Side-chain replacements in a minibinder against a Thermithiobacillus universal stress protein

The target was a universal stress protein from Thermithiobacillus, or possibly one domain of it. Its site combined helical surfaces with neighbouring loops and mixed nonpolar side chains with charged ones. All structures and binding outcomes described here were computed, not measured.

Target sequence: MGSLFSHVLVPVDFSAHSERAALRGAILAQQMQAQLTLVHVFSPEFIHPYPEMVGEMMPPVMVDLGDQLRASAERGIQALADRLRQRHPDLRAEIIESTDRTGSAIVDFAGRIQADLIVIGSHGHSGLGRLLLGSTTDRVVHEAPCAVLVVK

Starting binder, a 91-residue helical design: DMNSAYKEQLDIIINYLKKRIKYVIKKLKSGGSNQKLFLKYLKYLRSLLKEYYKMRRKWNREHGEEDEDEEDEEDEEEIDEKIKIIEELVN

Computed backbone of the complex, before any changes:
């Protein structure tokens, strides 16, 4: 006899569509008295596909890219969280680092925090046809261990 | 503002890629071992930079900041020209 959902996870990539998804997720979590977690997946490893070269090609000034991106992501997710805290004061905002694809990282994280709903953004319909899902969203829909709500 | 955070990340990545490409070109011009592997890495970095410039052009169009796009296009052409020269030297 609990609520329909207990823990809502919202992946964010700081685009307009992920902001719409976060607002919708926050409203749903508030109405259901569910926990709300925002997550941003940080994956800088795509820049260095040749690990045997990294030491020789990585002078010290270049190794702080991860720190810069993480700091920027932290500012972004906290700004979004602050705007949503009027609806959901106890929401959590997380940044996770992954060497895996973003969709797989989201699915794994949802399992770890026992989220039972993922609210994730999508592209809208194009003039030539429907753009149903991006590759990240498509993977989440197919692989998630829980319900997925796609926000257009 | 979330749009500002997205743009900030694009700028960070683009600036890093530009510095990395410049460094790899300098290493290739000085000669040494593994030049074919470094050239392959350089081409990969160039392909990444082009994708991120494309994303920045889209953001700039949506926010009326298209002046930056001309500079980015000139940079892409300059890098492609330098890579062509380096490819001839390595081969």
């Amino acid at each position: 006899m609990g609520s329909l959902f207990s823990h809502v996870l919202v992946p964010v990539d700081f685009s307009a569509h992920s902001e719409r998804a976060a607002l919708r997720g926050a409203i749903l979590a508030q109405q259901m008295q569910a926990q709300l977690t925002l997550v941003h997946v940080f994956s800088p490893e795509f820049i260095h596909p040749y690990p045997e070269m990294v030491g020789e090609m990585m002078p010290p000034v270049m190794v702080d890219l991860g720190d810069q991106l993480r700091a920027s992501a932290e500012r972004g997710i906290q700004a979004l969280a602050d705007r949503l805290r009027q609806r959901h004061p106890d929401l959590r905002a997380e940044i996770i680092e992954s060497t895996d694809r973003t969709g797989s990282a989201i699915v794994d994280f949802a399992g770890r925090i026992q989220a039972d709903l993922i609210v994730i953004g999508s592209h809208g319909h194009s003039g030539l046809g429907r753009l149903l899902l991006g590759s990240t969203t498509d993977r989440v829909v197919h692989e998630a261990p829980c319900a997925v709500l796609v926000v257009k | 503002d979330m749009n500002s955070a997205y743009k900030e990340q694009l700028d960070i990545i683009i600036n890093y890629l530009k510095k990395r490409i410049k460094y790899v070109i300098k290493k290739l011009k000085s000669g040494g071992s593994n030049q074919k592997l470094f050239l392959k890495y350089l081409k990969y970095l160039r392909s990444l930079l082009k994708e991120y410039y494309k994303m920045r052009r889209k953001w700039n169009r949506e926010h009326g900041e298209e002046d930056e796009d001309e500079e980015d296009e000139e940079d892409e052409e300059e890098i492609d020209e330098k890579i062509k020269i380096i490819e001839e030297l390595v081969n």

Each design was made from and compared with the incumbent, the best binder so far. Replacements always refer to the binder.

Y44H/S47D, in helix 2, left predicted affinity about unchanged. Y44 had hydrogen-bonded to the backbone of target F46 and rested on P49, whereas histidine only grazed Y50. Position 47 had no lasting contact in either form. The contacts did not explain why the loss was tolerated, and the starting binder stayed.

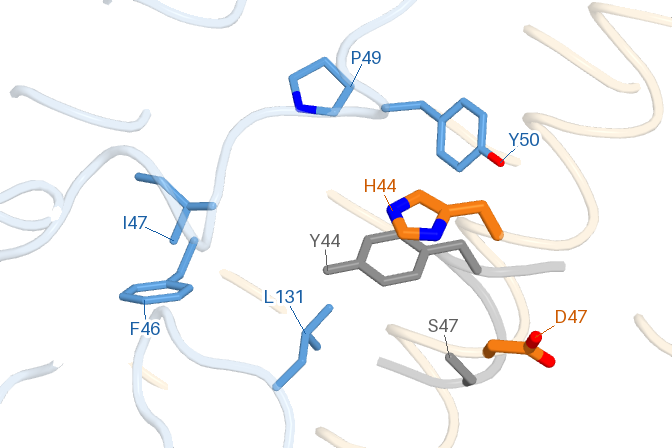
Y44H/S47D near target F46, P49 and Y50, with old side chains gray, new ones orange and target residues blue. Only one of the repeated predictions is pictured each time, with dashes for its possible hydrogen bonds; the text goes by what most predictions agree on, which may be fewer bonds.

I12M/R20P/L37G/F38L was predicted to bind worse. M12 preserved the packing against target Q68 and L69, but the other three positions let go of the region around M53 and M57, including a hydrogen bond from R20 to the M57 backbone. Proline and glycine may also have destabilised their helices.

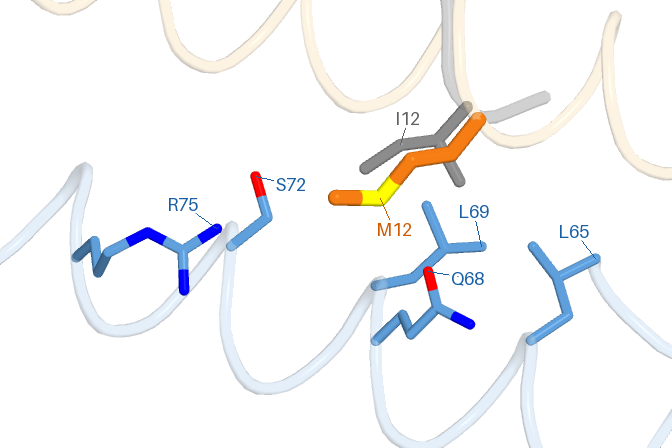
I12M beside target Q68 and L69.

Y6N/E8A/Q9M/I13W came out far behind in the prediction. No reliable bound structure emerged. Alanine could not reproduce the E8 hydrogen bond to target S72 or its salt bridge with R75, and tryptophan may have been too large where I13 met L69. Neither effect was isolated from the changes at Y6 and Q9, both near target F14.

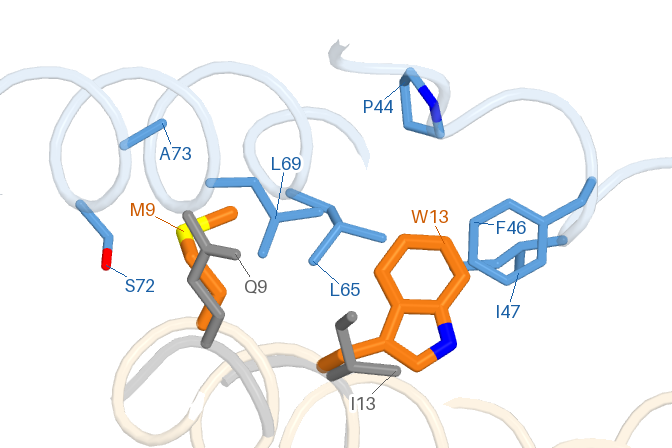
Q9M/I13W laid onto the earlier design's pose, near target F46, L65 and L69.

With Q9R/R20K/L48G, predicted affinity decreased sharply. The binding arrangement was again uncertain. Q9 had lain against target F14 and L69, R20 against M57, M58 and M62, and L48 against F46. Glycine offered that last ring no side chain, one plausible cause among the three changes.

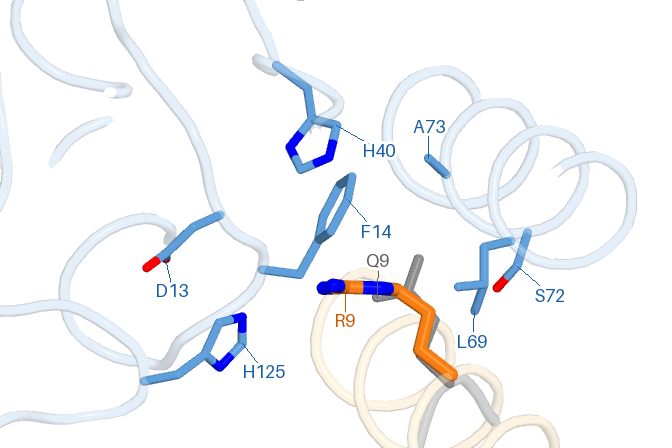
Q9R near target F14, H40 and L69.

D1F/Q9E made little difference to predicted binding and was not kept. Where D1 had skimmed target A79, phenylalanine packed against A79 and R83. E9 gave up the glutamine's packing for marginal contacts with H40, L69 and S72, so a gain and a loss may have cancelled.

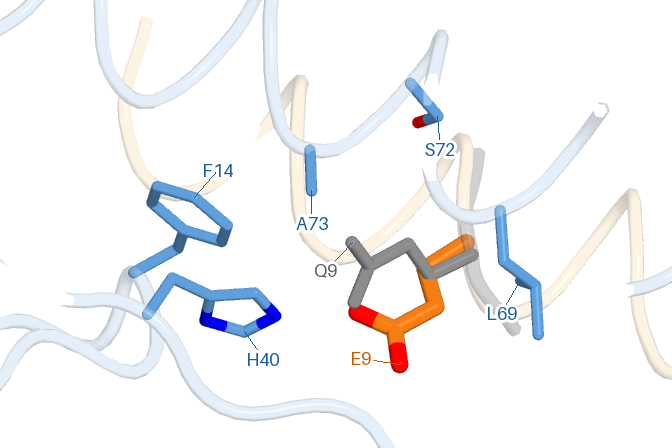
Q9E among target F14, H40, L69 and S72.

K40P/Y52F came out about level with the incumbent, which remained. Proline loosened the contact with target Y50, and the ring at binder position 52 shifted from F46 to L128. Neither the lysine nor the tyrosine hydroxyl seemed essential here.

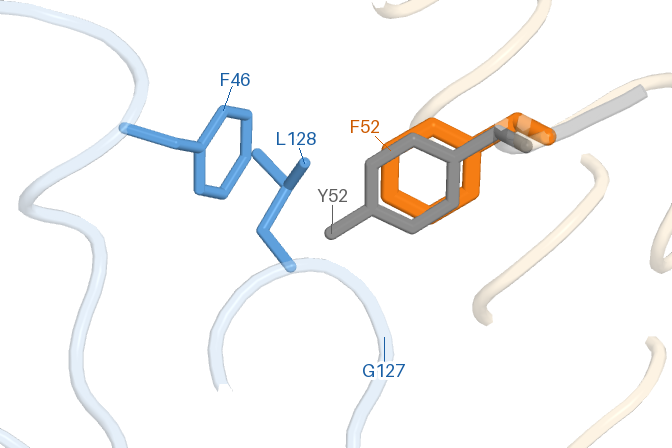
Y52F near target F46 and L128.

A5K/K19S was predicted to weaken binding greatly. The complex could not be modelled with confidence. A5 had sat against target F14, while K19 had only brushed M62, suggesting that a long, charged side chain did not fit the alanine's place.

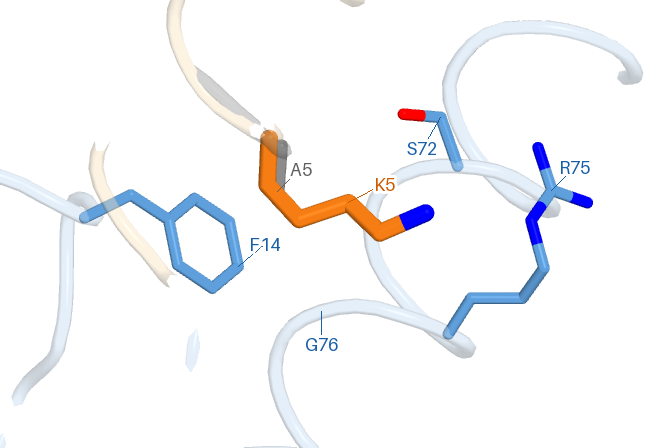
A5K near target F14, S72 and R75.

M2S/N3R/K18M/R20L was predicted to bind better and became the incumbent. Serine exchanged the methionine's packing on target F14, E19 and L80 for hydrogen bonds to E19 and R83. N3 had hardly reached F14, whereas R3 bonded to E19 through its backbone. L20 gave up the arginine's hydrogen bond and rested on P59, and position 18 stayed off the interface. Binder L17 also gained contact with target I47. Polar partners for the charged residues and leucine beside a nonpolar patch both made chemical sense, but their contributions could not be separated.

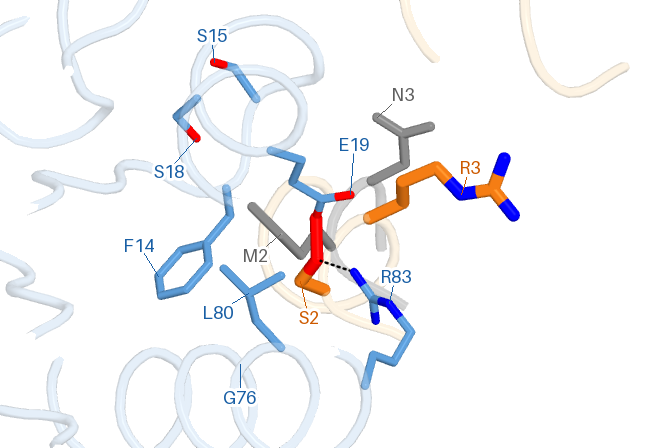
M2S/N3R near target F14, E19, L80 and R83.

Predicted affinity increased with S4L/Y16T, and both replacements were carried forward. Position 4 had no persistent target contact before or after. Threonine retained the tyrosine's contacts with target V61 and L65, while binder L20 now reached I47 and the A5 backbone bonded to S72. The smaller side chain may have let helix 1 settle closer, although leucine at position 4 could also have stabilised that helix.

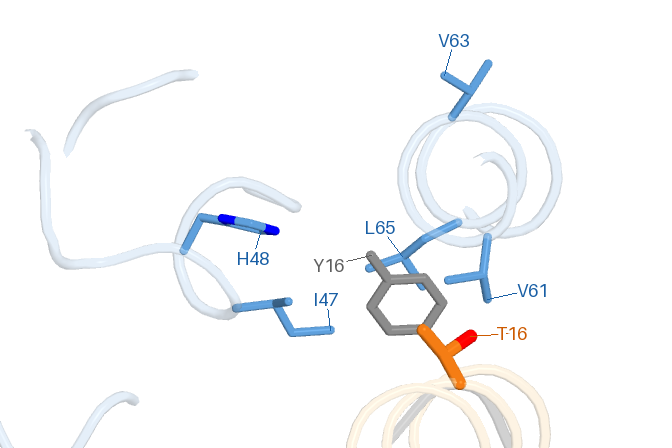
Y16T beside target I47, V61 and L65.

L17V/L37A/L45M was much inferior by the score. V17 scarcely reached target I47, and A37 kept M53 but lost E52. M45 did pack more fully on I47, yet this apparently failed to compensate for shortening two leucines.

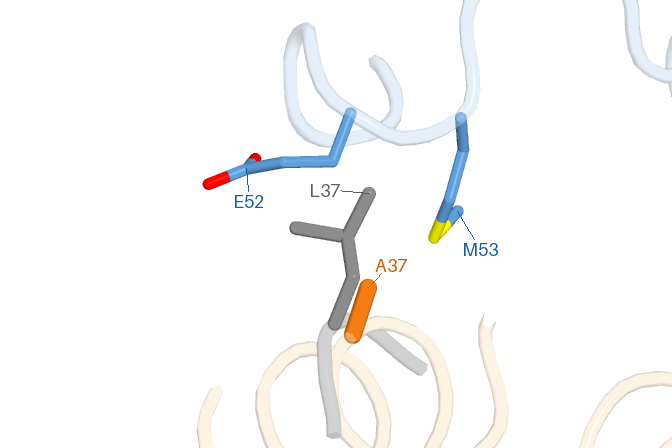
L37A beside target E52 and M53.

R3L/I12V/L20F was predicted to bind far worse. L3 gained packing on target S15, A16 and E19, and V12 kept Q68 and L69. F20, however, left I47 and V61 to lie against P59 and M62, and binder Y41 and Y44 both lost their hydrogen bonds to the target backbone. The bulky ring may have disturbed the fit of both helices.

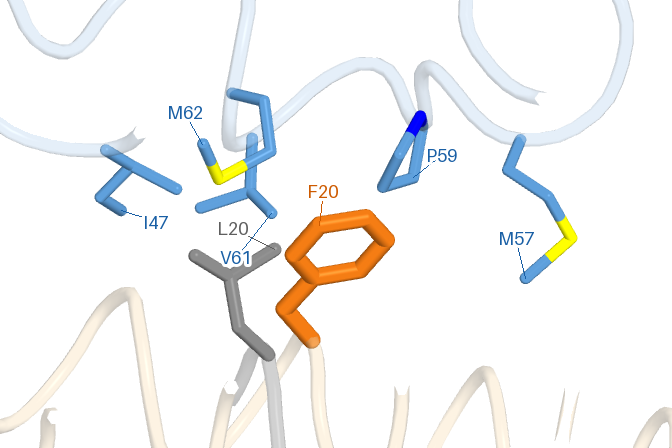
L20F near target I47, P59, V61 and M62.

L17Y/K27Y/Y52R fell well behind in the prediction. Y17 traded target I47 for a hydrogen bond to E45. R52 formed a salt bridge with the same glutamate, abandoning F46 and L128, and Y27 lost the lysine's faint contact with E56. The new polar interactions seemed a poor substitute for nonpolar packing.

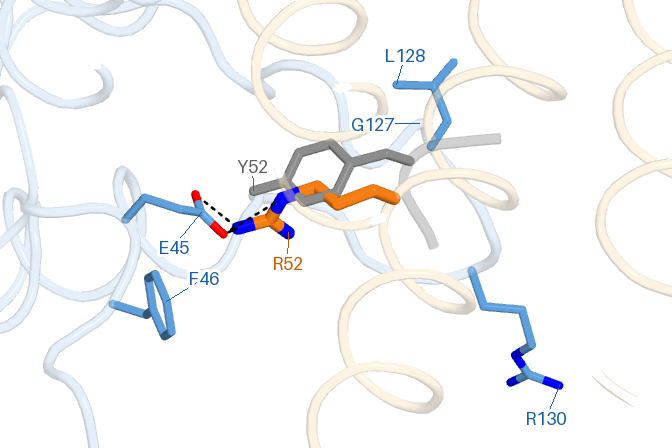
Y52R near target E45, F46 and L128.

K29R/Y44H was predicted to weaken binding. Position 29 stayed clear of the target. H44 kept the hydrogen bond to the target F46 backbone but lost P49, and binder Q9, L10 and I13 parted from L128. Since Y44H had earlier been tolerated alongside S47D, any cost of histidine appeared to depend on context.

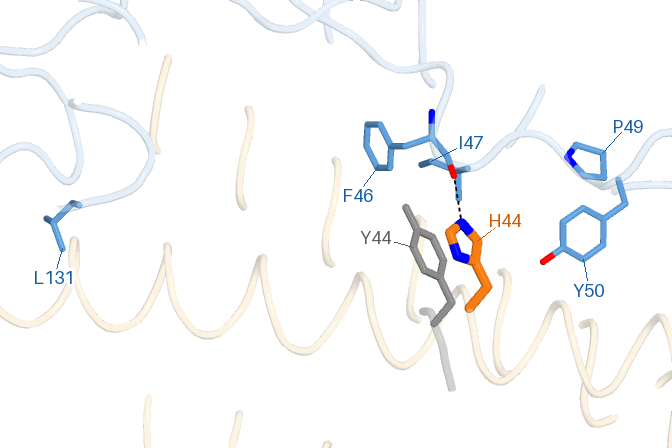
Y44H near target F46, P49 and Y50.

L10I/S30A/E74K came out ahead in the prediction and replaced the incumbent. I10 lost the leucine's contact with target L128, and neither position 30 nor position 74, in helix 3, engaged the target. Binder R3 gained packing on E19, but the contacts did not clearly account for the improvement.

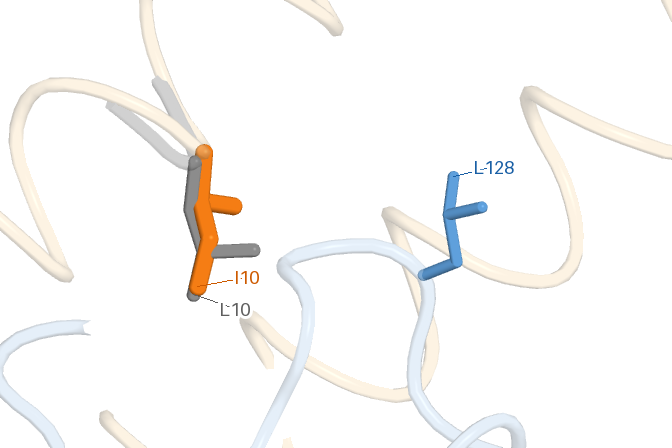
L10I near target L128.

Under S2N/L17I/L45V, predicted affinity decreased steeply. N2 kept the hydrogen bond to target E19 and added one to R83, while moving from G76 and L80 to F14. I17 and V45 both lost touch with target I47, as did binder T16 and L20. These branched replacements probably left I47 poorly covered. Valine, tyrosine and isoleucine at position 17 had each loosened this contact, though always alongside other changes.

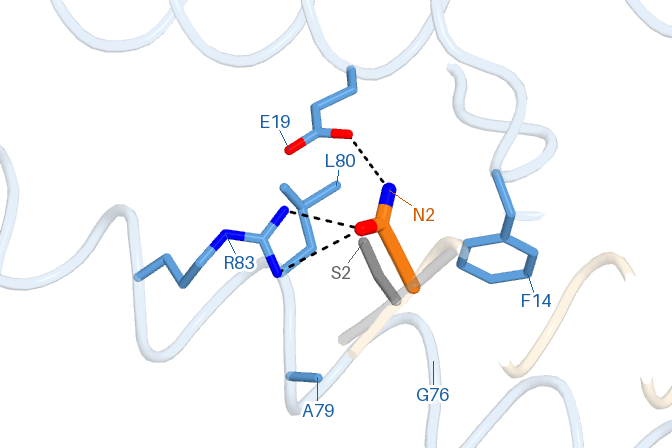
S2N near target F14, E19 and R83.

Y41T/M55F was predicted to bind much worse. Y41 had hydrogen-bonded to the backbone of target I47 while packing against P49, Y50, M53 and M57, whereas threonine made only glancing contact with Y50 and M53. Position 55 lost just a marginal contact with L128, making removal of the tyrosine the likelier cause.

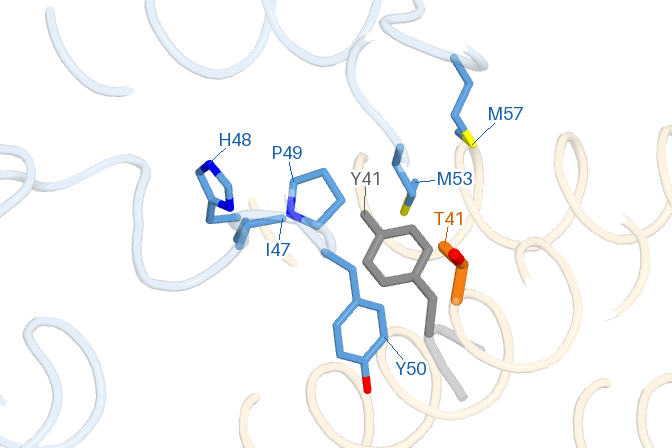
Y41T near target I47, P49, Y50, M53 and M57.

The best design overall carried M2S/N3R/S4L/L10I/Y16T/K18M/R20L/S30A/E74K. It was predicted to bind far better than the starting binder, with a confidently modelled interface.

Final sequence: DSRLAYKEQIDIIINTLMKLIKYVIKKLKAGGSNQKLFLKYLKYLRSLLKEYYKMRRKWNREHGEEDEDEEDEKDEEEIDEKIKIIEELVN

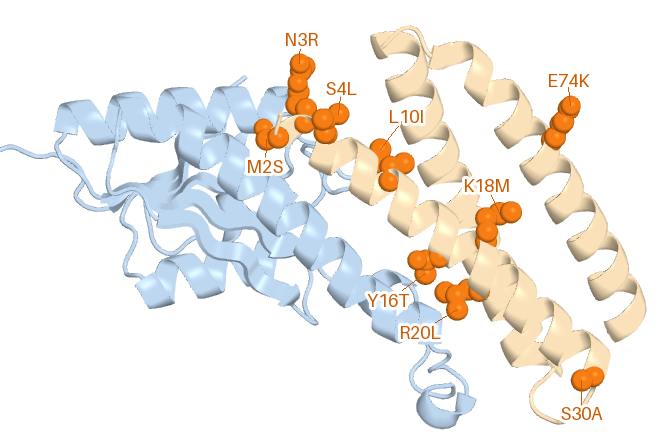
The whole final complex, with the target pale blue, the binder pale orange and side chains that differ from the start as orange spheres.

The predictions favoured a mostly nonpolar interface carried by two binder helices, although grouped replacements left each single preference an inference. On helix 1, compact T16 and leucines at 17 and 20 covered the patch formed by target I47, V61 and L65. Aliphatic I12 and I13 met target L69, and small A5 fitted against F14. Polar groups suited the edges, where binder S2 and the R3 backbone bonded to target E19, E8 paired with S72 and R75, and K27 paired with E56.

On helix 2, the predictions favoured tyrosine at 41, whose ring lay among target P49, Y50, M53 and M57 and which also bonded to the I47 backbone. Hydrophobic L37 and F38 covered target M53, L48 met F46, and position 52 accepted either tyrosine or phenylalanine. Tyrosine was the safer choice at 44. The changes to avoid were long or bulky side chains at 5 and 13, a ring at 20, departures from leucine at 17, shortening at 37, 41 or 48, and trading packing on target I47 and F46 for polar contacts with E45.